Designing a nanobody against a Streptomyces DUF6415 protein

The target is a DUF6415 family natural product biosynthesis protein from an unclassified Streptomyces, or possibly one domain of it.

Target sequence: MLGLLRRWAWTALDSEAVLDDVATALDGMTPSEEAIGTFVRRLRGHLMQLVDIAVSTRVRQKSAYADILIQQARALRAEEMPGGHHRGVPHLRRTAWFVSELLDQLVALGSIEGAA

Starting nanobody, numbered sequentially along the chain: EVQLVESGGGLVQAGGSLRLSCAASGFSSKLKTPYWYRQAPGKEREWVAAITWDGFALYADSVKGRFTISRDNSKNTVYLQMNSLKPEDTAVYYCNVRNRSLRDGRGVYWGQGTQVTVSS

The predicted pose of the binder on its target:
Amino acid sequence: MLGLLRRWAWTALDSEAVLDDVATALDGMTPSEEAIGTFVRRLRGHLMQLVDIAVSTRVRQKSAYADILIQQARALRAEEMPGGHHRGVPHLRRTAWFVSELLDQLVALGSIEGAA
Amino acid sequence: EVQLVESGGGLVQAGGSLRLSCAASGFSSKLKTPYWYRQAPGKEREWVAAITWDGFALYADSVKGRFTISRDNSKNTVYLQMNSLKPEDTAVYYCNVRNRSLRDGRGVYWGQGTQVTVSS
Repeated sequence: MLGLLRRWAWTALDSEAVLDDVATALDGMTPSEEAIGTFVRRLRGHLMQLVDIAVSTRVRQKSAYADILIQQARALRAEEMPGGHHRGVPHLRRTAWFVSELLDQLVALGSIEGAA
Repeated sequence: EVQLVESGGGLVQAGGSLRLSCAASGFSSKLKTPYWYRQAPGKEREWVAAITWDGFALYADSVKGRFTISRDNSKNTVYLQMNSLKPEDTAVYYCNVRNRSLRDGRGVYWGQGTQVTVSS
């Protein structure tokens, strides 16, 4: 019975939505200054959901890279939200990069089950 | 087609330095993250370093402060500067690139590896 509530939480992850947001942030058009804050908050939400899954499935003990990614994700979450367009776009893209990297680690280590 | 070619390995005394290169071809301008991995005899392959397109670098604890990953986007090349080498650093070093571009598709690519041997 241990971890059943945590399993419910990470079985709700929409990995395709996460990948779409990552692709948009890394390869898409530069968002408007008004949209950056909302987009960063959404990507930070994805990032923290992935961190929760990683911790609950003990990924830190399985991969030194994933452990470092979790540390960086938490540090990034603690950063002040960017002001302005020129600081916001690099922050958005770095956030998306960490989301992509952590997702890949979780899939490779079996912590996230892909829909077939 | 994507190709990764490592070079710069060899035999070096403990305390010495080596610089590895990974020349990449066949990638679009959207190369996201190159990596260095290594595999010592009888051990599993382990991650060493990663660098983002904008130069943000991450390192395994065992090499932090001694190794530096860098990239030259004009040459599509990734480097690993290895200083203060120890016998424990003896391994085959692999370049790895993951392409996550919407336009170029997704793929994981490995080089053939280059041997680094550190003698006492």

All structures and outcomes here are predictions from a structural model, and none has been verified by measurement.

1. What happens with W53F/L58V, both in the nanobody's CDR2? Prediction: the mutant ranks worse than the starting design, which remains the template, meaning the best design so far. In the template, W53 rests against target R93, and L58 against target I68, Q72 and W97. Both side chains shrink, which may loosen the fit, but the mutant cannot be placed reliably and neither substitution can be singled out.

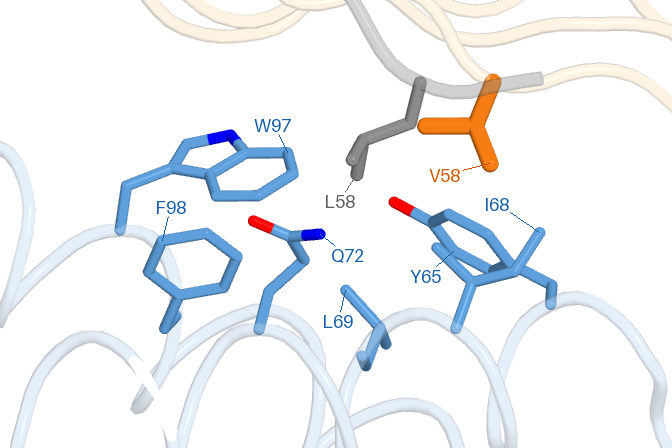
L58V near target I68, Q72 and W97, with the old side chain gray, the new one orange and target residues blue. The close-ups each come from a single predicted structure, whose polar contacts are dashed; the text counts only contacts that most of the models share.

2. What does W53F do alone? Prediction: binding is essentially unchanged, and the template stays. Phenylalanine keeps the contact with target R93 and also reaches L26. A smaller aromatic ring seems sufficient, which points to L58V as the likelier cause of the previous loss.

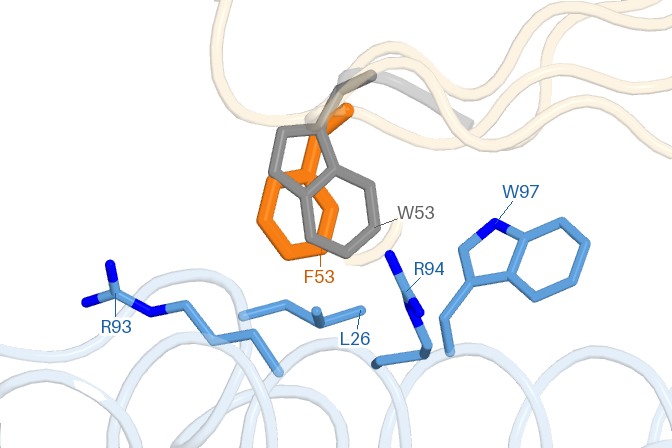
W53F near target L26, R93 and W97.

3. How does A50K/T52R, in CDR2, fare? Prediction: it is expected to be a weaker binder and is set aside. The template's A50 only grazes target Y65, while T52 lies against target W97. Two long, charged side chains may be hard to accommodate beside these rings, although no dependable pose emerges to show it.

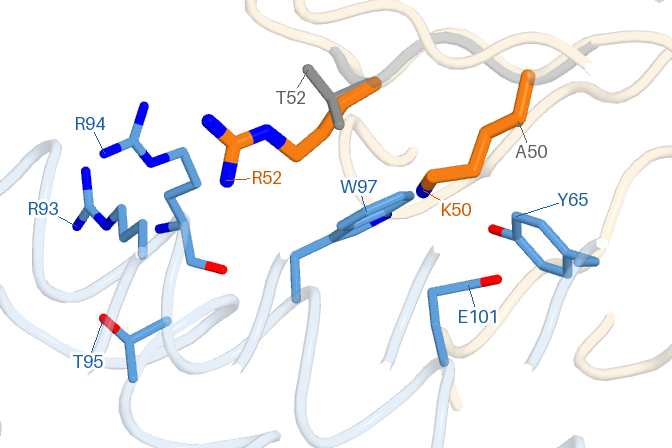
A50K/T52R laid onto the template's pose, near target Y65 and W97.

4. What about L58H? Prediction: binding is reduced, so leucine stays. Its packing against target I68, Q72 and W97 gives way to an uncertain pose. This largely hydrophobic patch probably suits leucine's shape and nonpolar surface better than a polar ring.

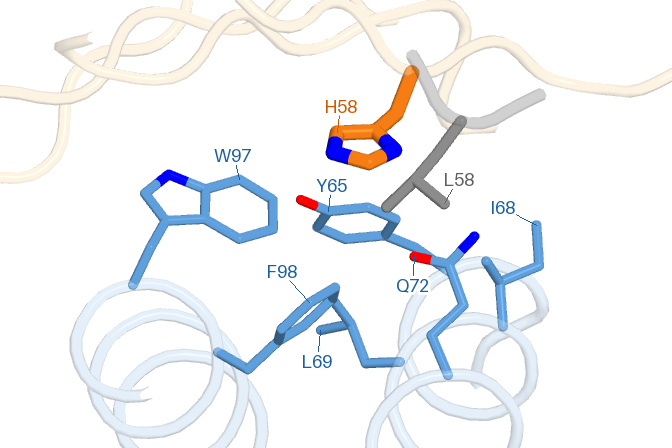
L58H near target I68, Q72 and W97.

5. What if L58S/R100Y changes CDR2 and CDR3 together? Prediction: a loss, and the template stands. Serine lacks leucine's nonpolar bulk, and tyrosine cannot reproduce the salt bridges from binder R100 to target E101 and D104. The pose is again unresolved. Every mutant lacking L58 has ranked worse, so R100Y need not be responsible.

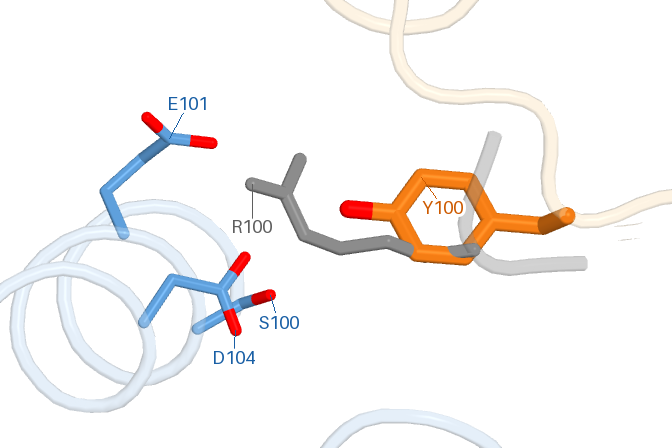
R100Y laid onto the template's pose, near target S100, E101 and D104.

6. How does R98K/S101T, in CDR3, compare? Prediction: binding is improved, and this mutant becomes the template. Binder R98 hardly reaches target E101, D104 and Q105, whereas K98 forms salt bridges with both acids. Binder T101, like the serine before it, only brushes target D27, and now L26 as well. Better charge pairing is a plausible explanation, though neither substitution is tested alone.

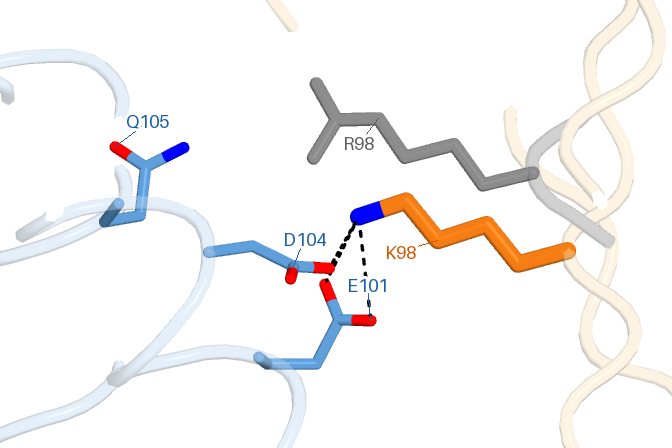
R98K near target E101, D104 and Q105.

7. What follows from T101L/L102I, in CDR3? Prediction: the mutant ranks worse and is dropped. The pose shifts, and neither new residue stays in contact with the target, whereas binder L102 had packed against target A23 and hydrogen-bonded to D27 through its backbone. Binder K32 gains packing on target D27, but L31, W53 and D54 lose contacts with target L26, W97 and R94, respectively. The loss may therefore reflect the whole rearrangement.

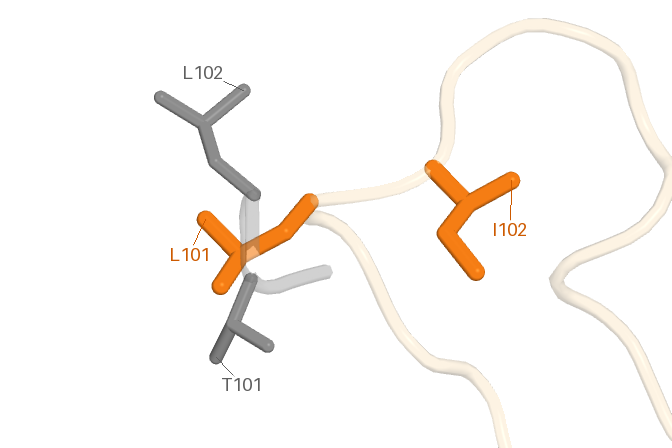
T101L/L102I with the old binder laid onto the new pose, and no target residue close enough to draw.

8. What is the effect of R100V, in CDR3? Prediction: it strengthens binding and is carried forward. Arginine packs against target L26 and S100, hydrogen-bonds to S100 and pairs with E101 and D104. Valine keeps only the L26 contact, so the contacts alone do not explain the gain. Perhaps, with binder K98 already serving those acids, a second flexible, positive side chain costs more than it contributes.

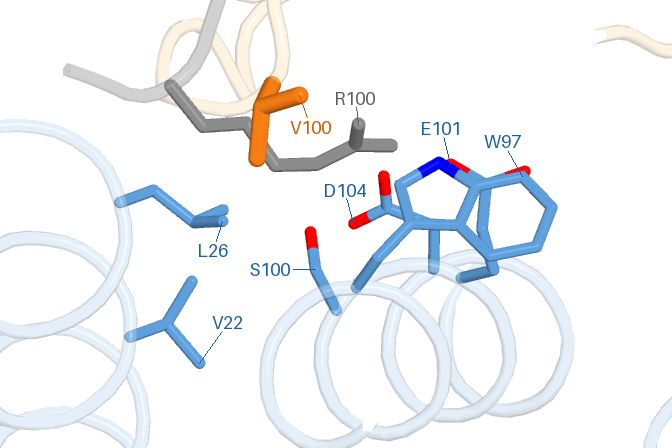
R100V near target L26, S100, E101 and D104.

9. How does W53L fare? Prediction: binding is reduced, and tryptophan stays. W53 now sits against target L26, R93 and W97, but leucine makes no lasting contact. A new hydrogen bond from binder T101 to target D27 evidently does not compensate. Since phenylalanine was tolerated, the site seems to favor a flat aromatic face over hydrophobicity alone.

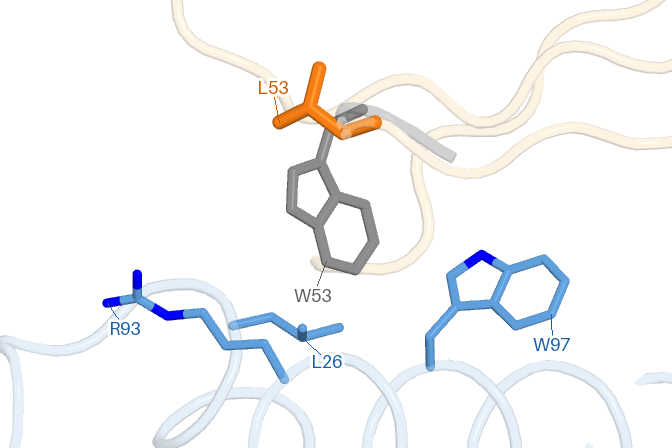
W53L near target L26, R93 and W97.

10. And T52N, in CDR2? Prediction: a gain, making this the new template. Asparagine lies against target W97 just as threonine did, so the explanation may lie elsewhere. Binder T33 adds packing and a hydrogen bond to target E101, and framework W47 reaches target A64, while K98 loses its salt bridge to target E101. The nanobody may simply settle into a better fit.

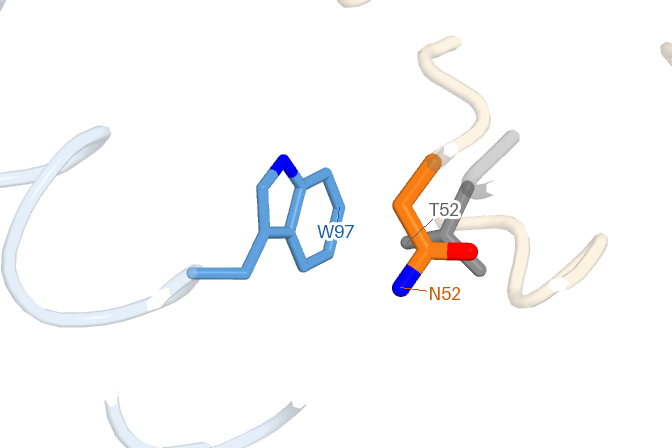
T52N beside target W97.

11. What does W53N/F56R do to CDR2? Prediction: the mutant ranks far worse and is discarded. N53 loses tryptophan's packing against target L26 and R93. F56 had nestled against target R94, W97 and F98, but R56 touches only R94, bringing two positive charges together. Binder K98 regains target E101, while V100 loses a backbone hydrogen bond to target S100. Lost aromatic packing and repulsion probably both contribute.

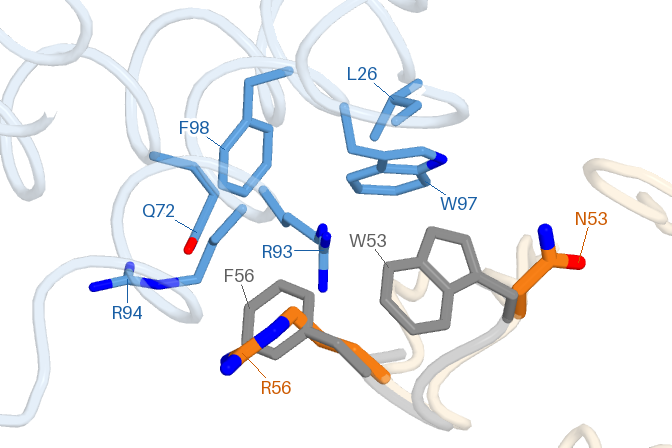
W53N/F56R near target L26, R93, R94, W97 and F98.

12. What about F56D/L102F, spanning CDR2 and CDR3? Prediction: binding is about the same, and the template is kept. D56 makes only glancing contact with target R94 and W97. F102 retains the contacts that leucine now makes with target L19 and L103, and adds S100. Binder W47 loses target A64, and V100 its hydrogen bond. The substitutions may offset each other, or an acid may be tolerable near the target's positive R94.

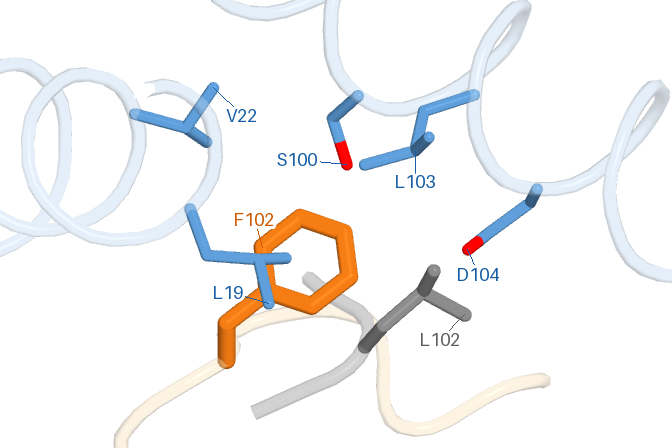
L102F near target L19, S100 and L103, with the old binder laid onto the new pose.

13. How does T33R/L102E, in CDR1 and CDR3, compare? Prediction: it is expected to bind more weakly and is not retained. R33 forms salt bridges with target E101 and D104, but gives up threonine's hydrogen bond and packing with W97. E102 leaves target L19 and L103, and the same W47 and V100 contacts disappear again. The new salt bridges apparently cannot make up for these losses.

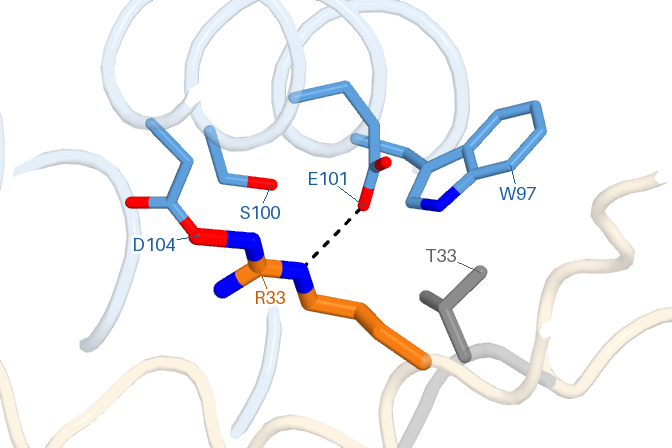
T33R near target W97, E101 and D104.

14. What happens with L102A? Prediction: no appreciable change, so leucine remains. Alanine abandons target L19 and L103 and merely skims D104, and binder R103 also loses L19. Packing at position 102 thus seems dispensable. This casts suspicion on T33R in the previous mutant, though the charge of E102 could also matter.

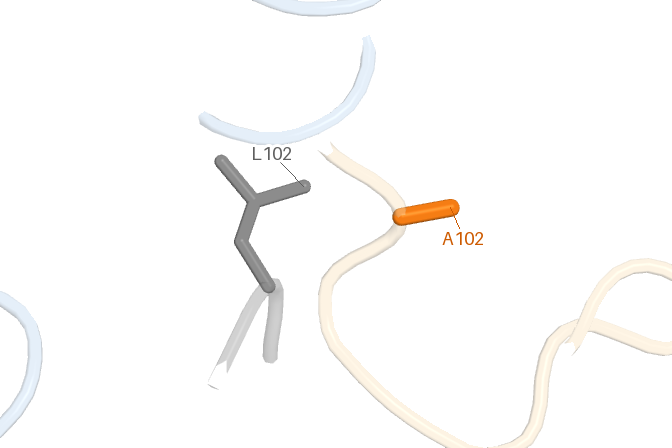
L102A with the old binder laid onto the new pose, and no target residue close enough to draw.

15. What comes of combining W53F/T101L? Prediction: the mutant ranks better and becomes the template. F53 keeps target L26 and R93 and adds W97. Binder position 101 trades threonine's contact with target V22 for leucine's packing against A23 and D27, and K98 recovers its salt bridge to target E101. W53F was neutral earlier, which hints at a contribution from T101L, but the template has changed since then, so the credit remains uncertain.

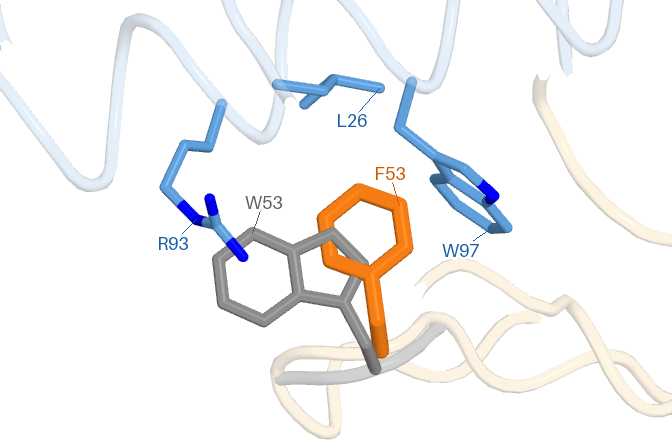
W53F near target L26, R93 and W97.

16. What is the effect of F53W/D54Q, in CDR2? Prediction: it weakens binding, and the template is retained. W53 touches target L26 and W97 but loses R93. Neutral Q54 cannot keep aspartate's salt bridge to target R93 and only grazes P90, R93 and R94. Although binder V100 gains packing on target L26, the looser hold on R93, through either substitution, plausibly matters more.

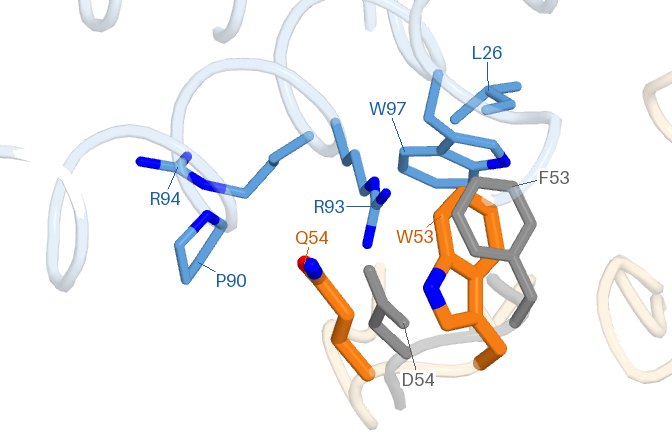
F53W/D54Q near target L26, R93, R94 and W97.

The best design overall is mutant 15, which carries T52N/W53F/R98K/R100V/S101L relative to the start. It ranks far better than the starting nanobody, and its interface is predicted with confidence.

Final sequence: EVQLVESGGGLVQAGGSLRLSCAASGFSSKLKTPYWYRQAPGKEREWVAAINFDGFALYADSVKGRFTISRDNSKNTVYLQMNSLKPEDTAVYYCNVKNVLLRDGRGVYWGQGTQVTVSS

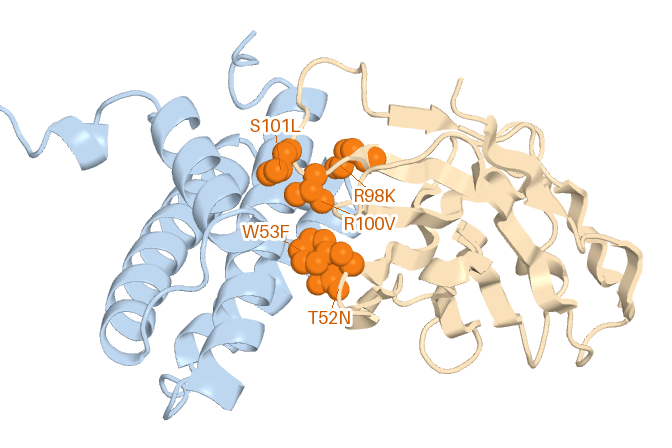
The final complex, with the target pale blue, the binder pale orange and side chains that differ from the start as orange spheres.

What, then, does this target want? The predictions favor close packing around its W97, supplied by binder T33, N52, F53, F56 and L58. They favor leucine at 58, an aromatic ring at 53, and compact polar residues at 33 and 52. Beside these, binder Y35, W47 and A50 cover target Y65.

At the charged sites, the favored design pairs binder D54 with target R93, K98 with target E101 and D104, and R103 with target D104. More positive charge is not necessarily better, since valine outranks arginine at binder position 100. Leucine at 101 fits against target A23 and D27, while 102 tolerates alanine.

The predictions argue against smaller or polar replacements for L58 and against a nonaromatic residue at 53. On the weaker evidence of double mutants, they also discourage long, positive side chains at 33, 50, 52 and 56, and removing the acid at 54.